Biochemist: Which surface of the target, a restriction endonuclease from Actinomycetes or possibly one domain of it, does this 63-residue minibinder cover?

Target: MDGAEFEKWTARLLARSGCRDVRVVGRSGDMGADVVAISPSGGRLVVQCKRYTDKKVGSGSVQSFSGTAWHIHKASLAMMVTTTAFTKPAQEVAARIPGMVLIDRSALAEWARTDVLPGIDGAVRRSPASA

Starting binder: MTAAEIMRNARYAKSQGDVDGMERSLMYMLEYITANPGTKESKQLDKLEDVILKAFVKTMEAQ

Backbone model:
Amino acid sequence: MDGAEFEKWTARLLARSGCRDVRVVGRSGDMGADVVAISPSGGRLVVQCKRYTDKKVGSGSVQSFSGTAWHIHKASLAMMVTTTAFTKPAQEVAARIPGMVLIDRSALAEWARTDVLPGIDGAVRRSPASA
Amino acid sequence: MTAAEIMRNARYAKSQGDVDGMERSLMYMLEYITANPGTKESKQLDKLEDVILKAFVKTMEAQ
Repeated sequence: MDGAEFEKWTARLLARSGCRDVRVVGRSGDMGADVVAISPSGGRLVVQCKRYTDKKVGSGSVQSFSGTAWHIHKASLAMMVTTTAFTKPAQEVAARIPGMVLIDRSALAEWARTDVLPGIDGAVRRSPASA
Repeated sequence: MTAAEIMRNARYAKSQGDVDGMERSLMYMLEYITANPGTKESKQLDKLEDVILKAFVKTMEAQ
């Protein structure tokens, strides 16, 4: 199984968490973005999904996705979601990147339970930008 | 919950087309695997997770 189903589940969670215009883009979307959306605050959110059994997501993946998210997708927010975990170097790299959120297995379970979009602090909702 | 209970509940939800039940089962599988890494039971749950995720998505798309 190539992870397409995990991308669709992630998209459902985004929609339930208040994101709009949620789309699964997969390979046709580009180098590494799997789902795109508009966050509750109105910014462009891009998501990469990593469906692994035992492999942890390393810092190289975080760095590569960061470049794609900002430069190709013009994202305001970037999220990496995995069914495993991130290495400590990956977490350290992500901590230096404003707007990068890492969602490991336990955070994913909590997200699915609560429908609270992880890592997006209480959205002070302003009027969304018109179109 | 034990692994056997998670598996039984997941398969029942799948058999009933219970989207919410399948999703809850996916959550319990993730929690179990996090708490019990590398066990035989966690490997079994990871394989069942793929089956349930596929059925969950298929059921959602059919509605």

Structural biologist: A mostly helical patch around target Trp9, bordered by Arg12, Arg16, Arg51, Arg105 and Arg113. The binder lays its second and third helices across it. All structures and outcomes here are computed predictions, unverified by measurement.

Biochemist: The first variant changes binder threonine 34 to glutamate and alanine 35 to lysine, in helix 2. Thr34 grazes target Arg105 and Ser106, while Ala35 has no lasting contact. Is predicted binding gained or reduced?

Structural biologist: Gained, and this becomes the running best. Glu34 forms a salt bridge with target Arg105 and rests against Ser106, while Lys35 stays unengaged. The bridge is a plausible cause, though the edits come together.

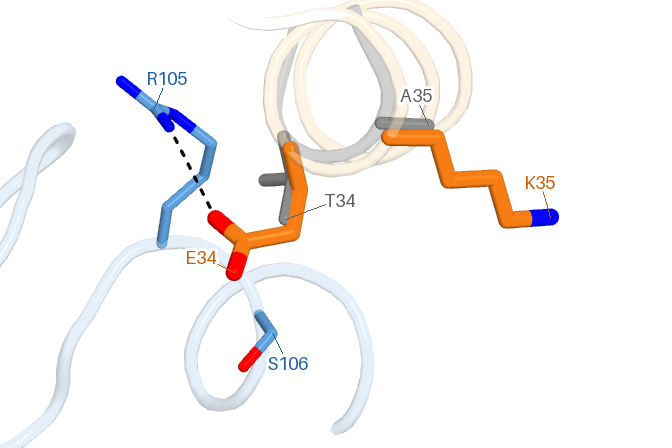
Threonine 34 to glutamate and alanine 35 to lysine near target Arg105 and Ser106, with old side chains gray, new ones orange and target residues blue. Here and below, any dashes link polar atoms that lie close in one sampled model; the text counts only contacts that most of the models share.

Biochemist: In helix 3, binder Asp46 pairs with target Arg51 and hydrogen-bonds to it and Thr53. Is my colleague right that aspartate 46 to arginine lowers predicted binding?

Structural biologist: Yes, it does. Arg46 only brushes target Thr53. Reversing the charge probably turns attraction to target Arg51 into repulsion.

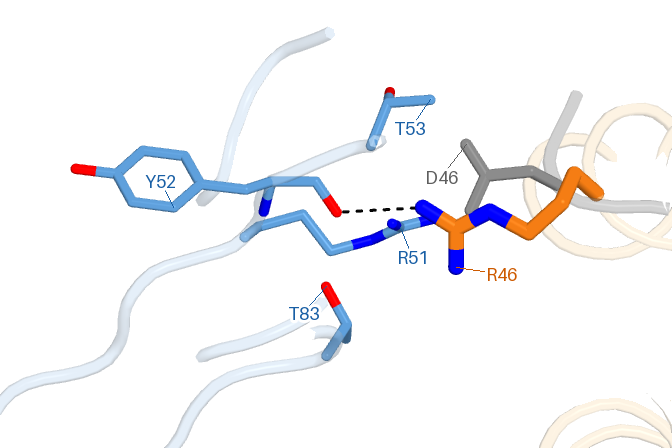
Aspartate 46 to arginine, with target Arg51, Tyr52, Thr53 and Thr83.

Biochemist: Binder Leu53, in helix 3, nestles against target Glu5, Phe6 and Trp9. Is leucine 53 to isoleucine an upgrade?

Structural biologist: No, a large predicted downgrade. Ile53 keeps target Glu5 and Trp9 but misses Phe6, and binder Glu23 loses its bridge to target Arg12. Branching closer to the backbone may spoil the fit.

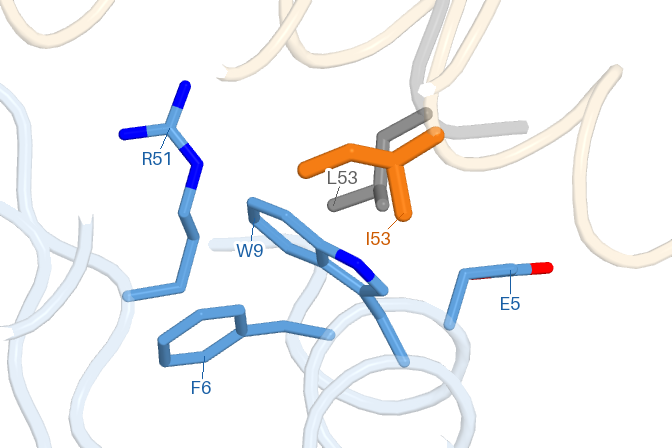
Leucine 53 to isoleucine, with target Glu5, Phe6, Trp9 and Arg51.

Biochemist: Binder Asp46 holds target Arg51 and Thr53, and Phe56, along the same helix, lies against target Trp9 and Arg12. Is modelled binding impaired by aspartate 46 to alanine with phenylalanine 56 to tryptophan?

Structural biologist: Yes, severely, and no reliable arrangement of the complex emerges. Alanine cannot form a salt bridge and tryptophan may be too bulky, but either edit could be responsible.

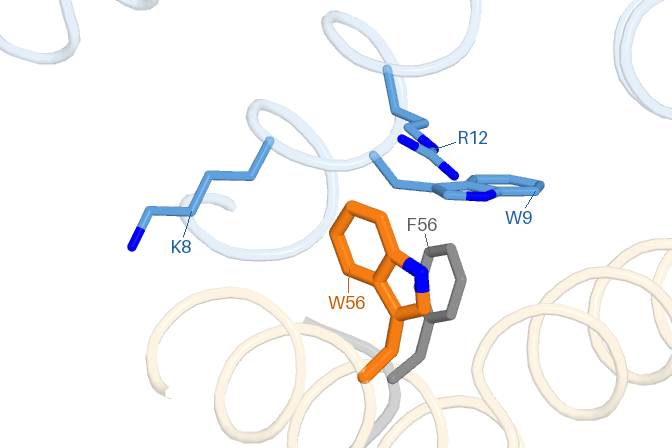
Phenylalanine 56 to tryptophan, with target Lys8, Trp9 and Arg12.

Biochemist: Binder Glu34 bridges to target Arg105 and touches Ser106. Is predicted binding gained or reduced with glutamate 34 to tryptophan?

Structural biologist: Greatly reduced, and the binder's placement becomes uncertain. A large neutral ring presumably cannot replace a carboxylate beside that arginine.

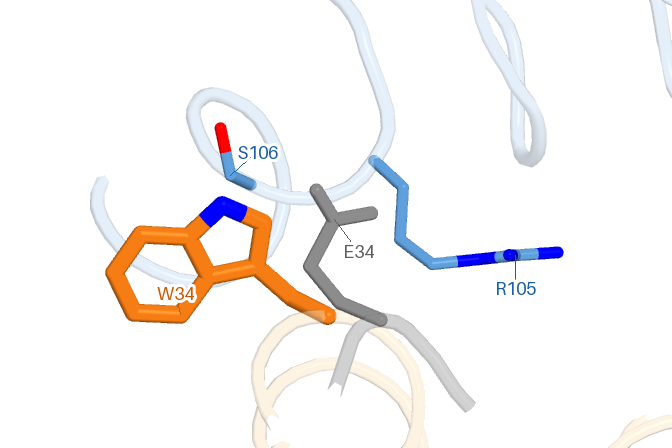
Glutamate 34 to tryptophan, with target Arg105 and Ser106.

Biochemist: At that same contact with target Arg105 and Ser106, does glutamate 34 to arginine weaken predicted binding, as my colleague thinks?

Structural biologist: Yes, drastically. There is no dependable structure to inspect, but a positive side chain would probably repel target Arg105. Both replacements suggest that the acid matters here.

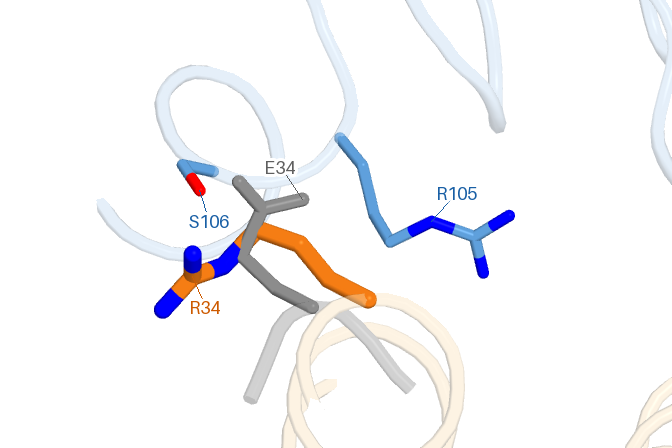
Glutamate 34 to arginine, with target Arg105 and Ser106.

Biochemist: Binder Glu23, in helix 2, hydrogen-bonds to target Trp9 and pairs with Arg12 and Arg16. Binder Leu53 meets target Glu5, Phe6 and Trp9. Is glutamate 23 to glutamine with leucine 53 to isoleucine an upgrade?

Structural biologist: No, a predicted downgrade. Gln23 leans on target Arg16 and hydrogen-bonds to Asp115 and the Ala112 backbone. Binder Ile53 keeps leucine's partners, Asp20 gains a bridge to target Arg16, and binder Leu30 leaves target Trp9. The setback is milder than with isoleucine alone, perhaps because the rearranged interface accommodates it better.

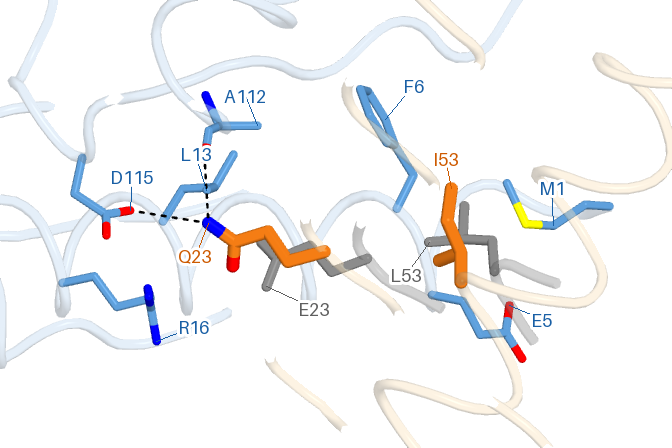
Glutamate 23 to glutamine and leucine 53 to isoleucine, with target Glu5, Phe6, Arg16, Ala112 and Asp115.

Biochemist: Binder Glu34 and Asp46 pair with target Arg105 and Arg51, respectively. Is computed binding impaired by glutamate 34 to arginine with aspartate 46 to glycine?

Structural biologist: Yes, heavily, leaving no trustworthy complex. Arg34 is already very damaging alone, so I cannot tell what glycine adds, although it generally destabilizes helices.

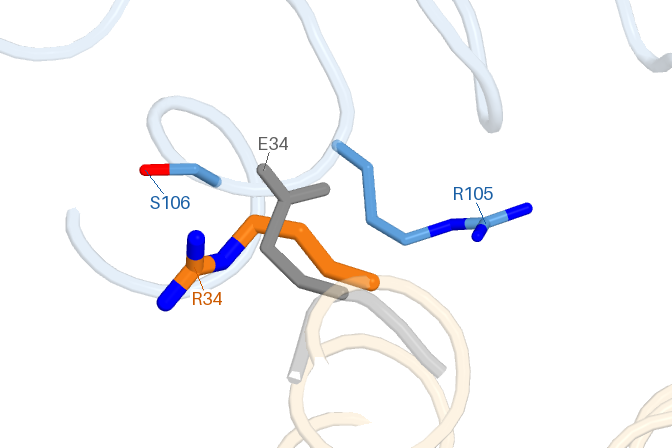
Glutamate 34 to arginine, with target Arg105 and Ser106.

Biochemist: Binder Leu26, in helix 2, touches target Trp9, and binder Leu53 touches target Glu5, Phe6 and Trp9. Is predicted binding gained or reduced with leucine 26 to serine and leucine 53 to phenylalanine?

Structural biologist: Sharply reduced, with the binder's position unresolved. Serine may strip hydrophobic cover from target Trp9 and phenylalanine may crowd it, but their effects cannot be separated.

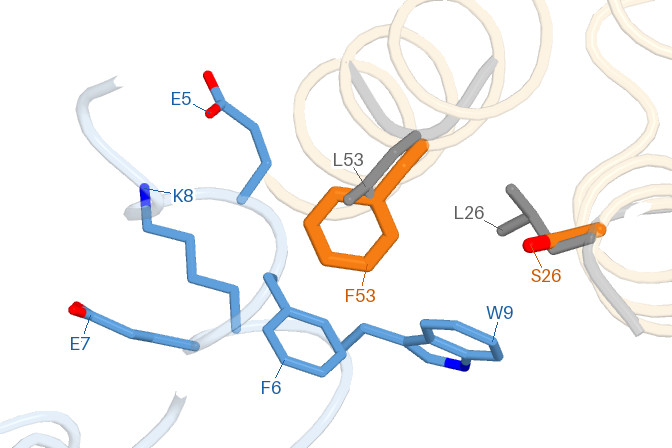
Leucine 26 to serine and leucine 53 to phenylalanine, overlaid on the earlier design's pose, with target Glu5, Phe6 and Trp9.

Biochemist: Binder Glu23 engages target Trp9, Arg12 and Arg16, while Met27, a turn along helix 2, rests on target Ala112 and Arg113. My colleague expects poorer binding from glutamate 23 to glycine with methionine 27 to tyrosine. Your opinion?

Structural biologist: The prediction agrees, by a wide margin, and offers no credible geometry. Lost charge pairing, a looser helix or tyrosine's bulk could each contribute.

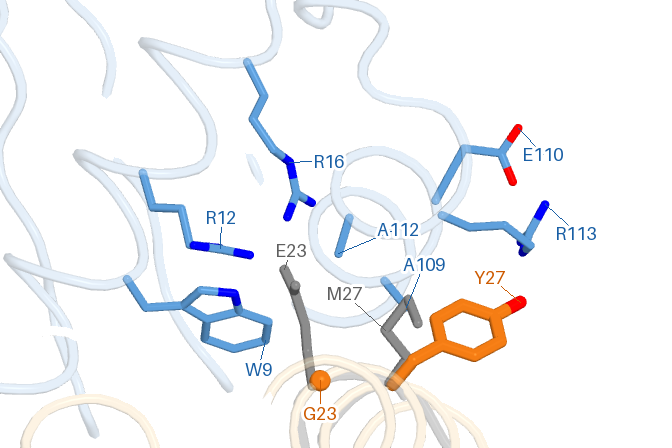
Glutamate 23 to glycine and methionine 27 to tyrosine, overlaid on the earlier design's pose, with target Trp9, Arg12, Arg16, Ala112 and Arg113.

Biochemist: Taking that contact with target Trp9, Arg12 and Arg16 alone, is glutamate 23 to arginine an upgrade?

Structural biologist: No, a steep predicted downgrade, without a settled placement. The likely problem is putting positive charge where the target's arginines previously had an acidic partner.

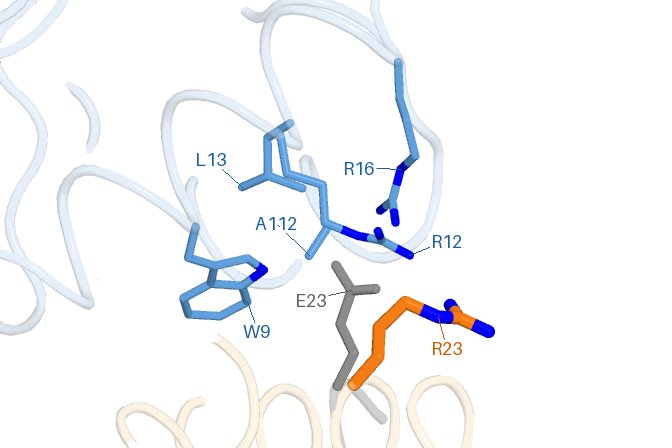
Glutamate 23 to arginine, overlaid on the earlier design's pose, with target Trp9, Arg12 and Arg16.

Biochemist: Binder Leu26 sits against target Trp9. Is modelled binding impaired by leucine 26 to tryptophan?

Structural biologist: Yes, badly. The complex is too uncertain to read contacts from, but I suspect an indole ring overfills the space that leucine occupies.

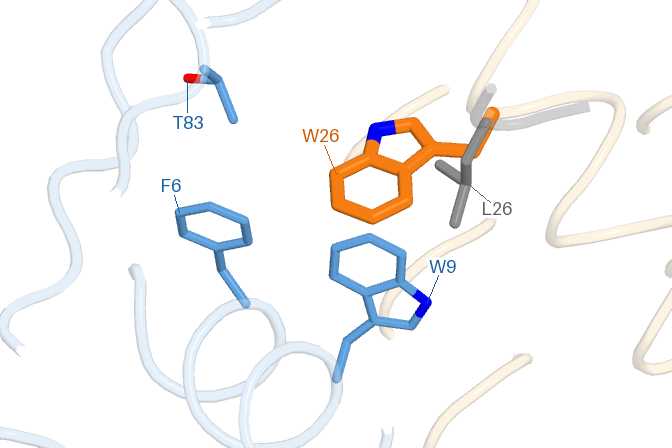
Leucine 26 to tryptophan, with target Phe6, Trp9 and Thr83.

Biochemist: Binder Glu31, in helix 2, makes a salt bridge with target Arg113. Is predicted binding gained or reduced with glutamate 31 to methionine?

Structural biologist: Gained, so Met31 joins Glu34 and Lys35 in the running best. It gives up the bridge and merely skims target Ala109, so the contacts don't explain the improvement.

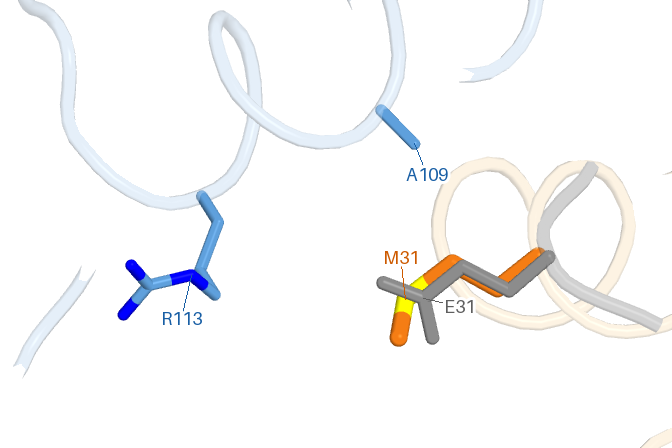
Glutamate 31 to methionine, with target Ala109 and Arg113.

Biochemist: Binder Glu49, in helix 3, pairs with target Arg51. Is my colleague right to expect poorer binding from glutamate 49 to phenylalanine?

Structural biologist: No, it is predicted to bind more strongly and becomes the running best. Phe49 settles against target Trp9, Arg51 and Thr83, although binder Asp46 loses its hydrogen bond to target Thr53. The ring probably extends the hydrophobic core, and aromatic faces can also interact favorably with arginine.

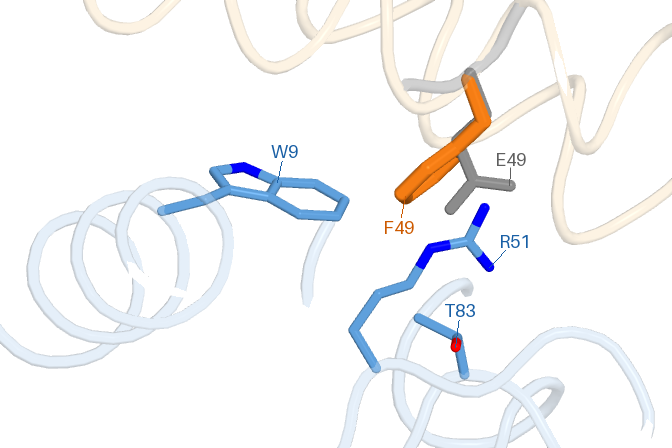
Glutamate 49 to phenylalanine, with target Trp9, Arg51 and Thr83.

Biochemist: In this running best, binder Glu23 still engages target Trp9, Arg12 and Arg16. Is glutamate 23 to arginine an upgrade here?

Structural biologist: No, a predicted downgrade. Arg23 lies against target Arg16, bringing like charges together, which probably accounts for the loss. Binder Phe49 also leaves target Trp9 and binder Glu61 loses its packing against target Lys8, while binder Glu34 gains packing against target Arg105.

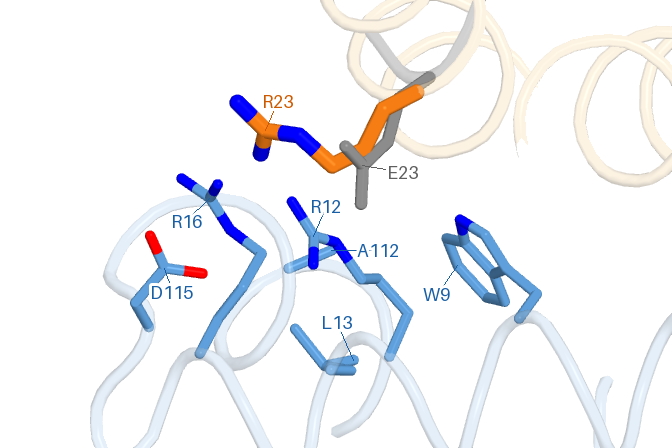
Glutamate 23 to arginine, with target Trp9, Arg12, Arg16 and Asp115.

Biochemist: Binder Met60, near the end of helix 3, touches target Arg12. Is computed binding impaired by methionine 60 to tryptophan?

Structural biologist: No, it's roughly preserved, and the running best keeps methionine. Trp60 reaches target Lys8 as well as Arg12, but a bridge from binder Asp20 to that arginine disappears. This peripheral position seems to tolerate bulk without rewarding it.

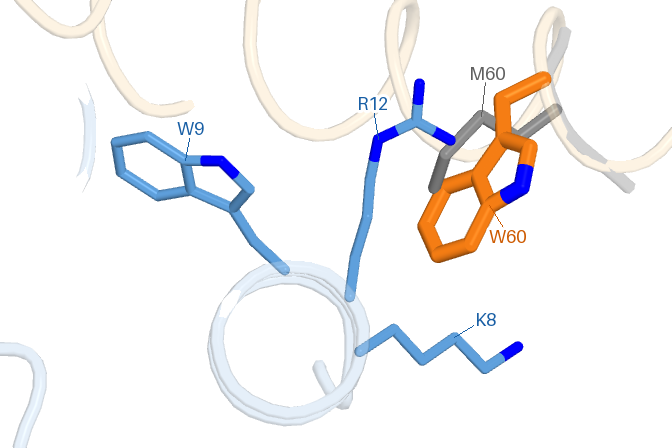
Methionine 60 to tryptophan, with target Lys8, Trp9 and Arg12.

Biochemist: Binder Leu30, in helix 2, sits among target Trp9, Thr83, Arg105, Leu108 and Ala109, and binder Glu23 holds target Trp9, Arg12 and Arg16. Is predicted binding gained or reduced with glutamate 23 to proline and leucine 30 to valine?

Structural biologist: Much reduced, with no convincing way to seat the binder. Proline may disrupt the helix while removing the charge, and valine may underfill the pocket. Neither edit is isolated.

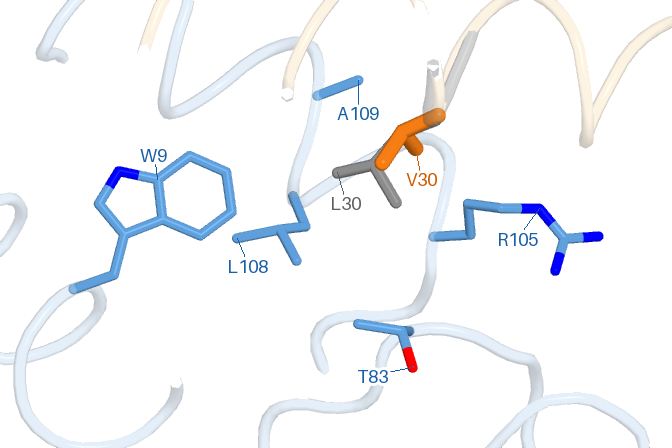
Leucine 30 to valine, overlaid on the earlier design's pose, with target Trp9, Thr83, Arg105, Leu108 and Ala109.

Biochemist: Binder Val57, in helix 3, contacts target Glu5 and Lys8. Does valine 57 to glutamate lower predicted binding, as my colleague thinks?

Structural biologist: No, predicted binding is comparable, and valine stays. Glu57 keeps those neighbors, bridges to target Arg12 and hydrogen-bonds to the Trp9 backbone. However, binder Asp20 and Glu23 lose their bridges to that arginine, and binder Met27 leaves target Ala109. The gains and losses may cancel.

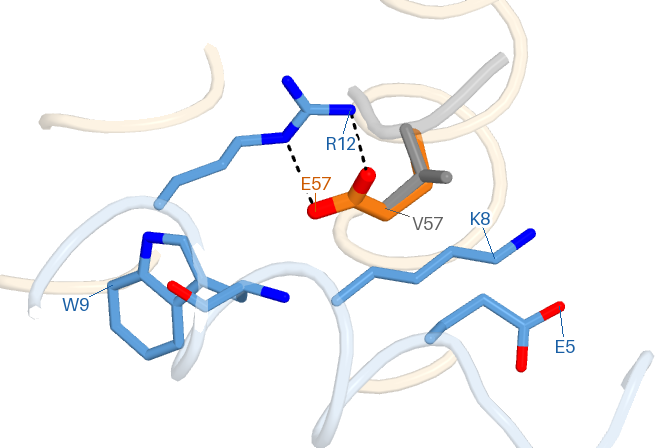
Valine 57 to glutamate, with target Glu5, Lys8, Trp9 and Arg12.

Biochemist: Binder Glu34 meets target Arg105 and Ser106, and binder Leu53 covers target Glu5, Phe6 and Trp9. Is glutamate 34 to arginine with leucine 53 to asparagine an upgrade?

Structural biologist: No, a major predicted downgrade, and the complex is poorly defined. Arg34 is harmful alone in an earlier running best, and polar asparagine probably suits the aromatic patch poorly, though its share is unknown.

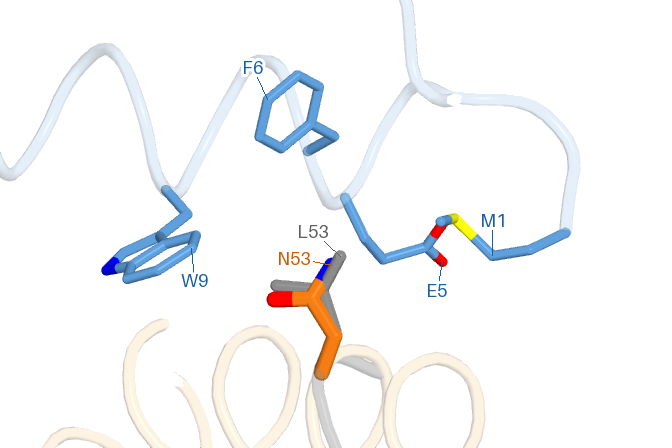
Leucine 53 to asparagine, overlaid on the earlier design's pose, with target Met1, Glu5, Phe6 and Trp9.

Biochemist: Which design is best overall?

Structural biologist: The one carrying threonine 34 to glutamate, alanine 35 to lysine, glutamate 31 to methionine and glutamate 49 to phenylalanine. It is predicted to be far better than the start, with a confidently modelled interface.

Final binder: MTAAEIMRNARYAKSQGDVDGMERSLMYMLMYIEKNPGTKESKQLDKLFDVILKAFVKTMEAQ

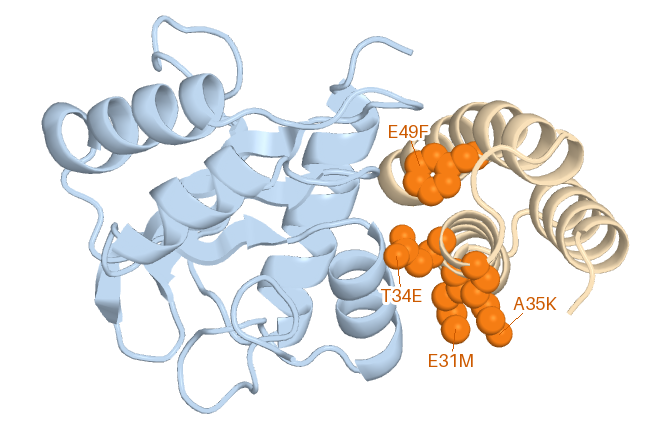
The final complex, with the target pale blue, the binder pale orange and side chains that differ from the start as orange spheres.

Biochemist: What does this target want from a binder?

Structural biologist: The predictions favor a closely fitted hydrophobic core around target Trp9, made from binder Leu26, Leu30, Phe49, Leu53 and Phe56, with Met27 alongside. Around it they favor acids facing arginines: binder Glu23 toward target Arg12 and Arg16, binder Glu34 toward target Arg105, and binder Asp46 toward target Arg51. Some salt bridges are dispensable, since methionine at binder position 31 and phenylalanine at 49 both outperform glutamate. Tryptophan at 60 and glutamate at 57 are tolerated without benefit.

The predictions argue against arginine at binder positions 23, 34 and 46, tryptophan at 26 or 34, and replacing Leu53, even with something as similar as isoleucine.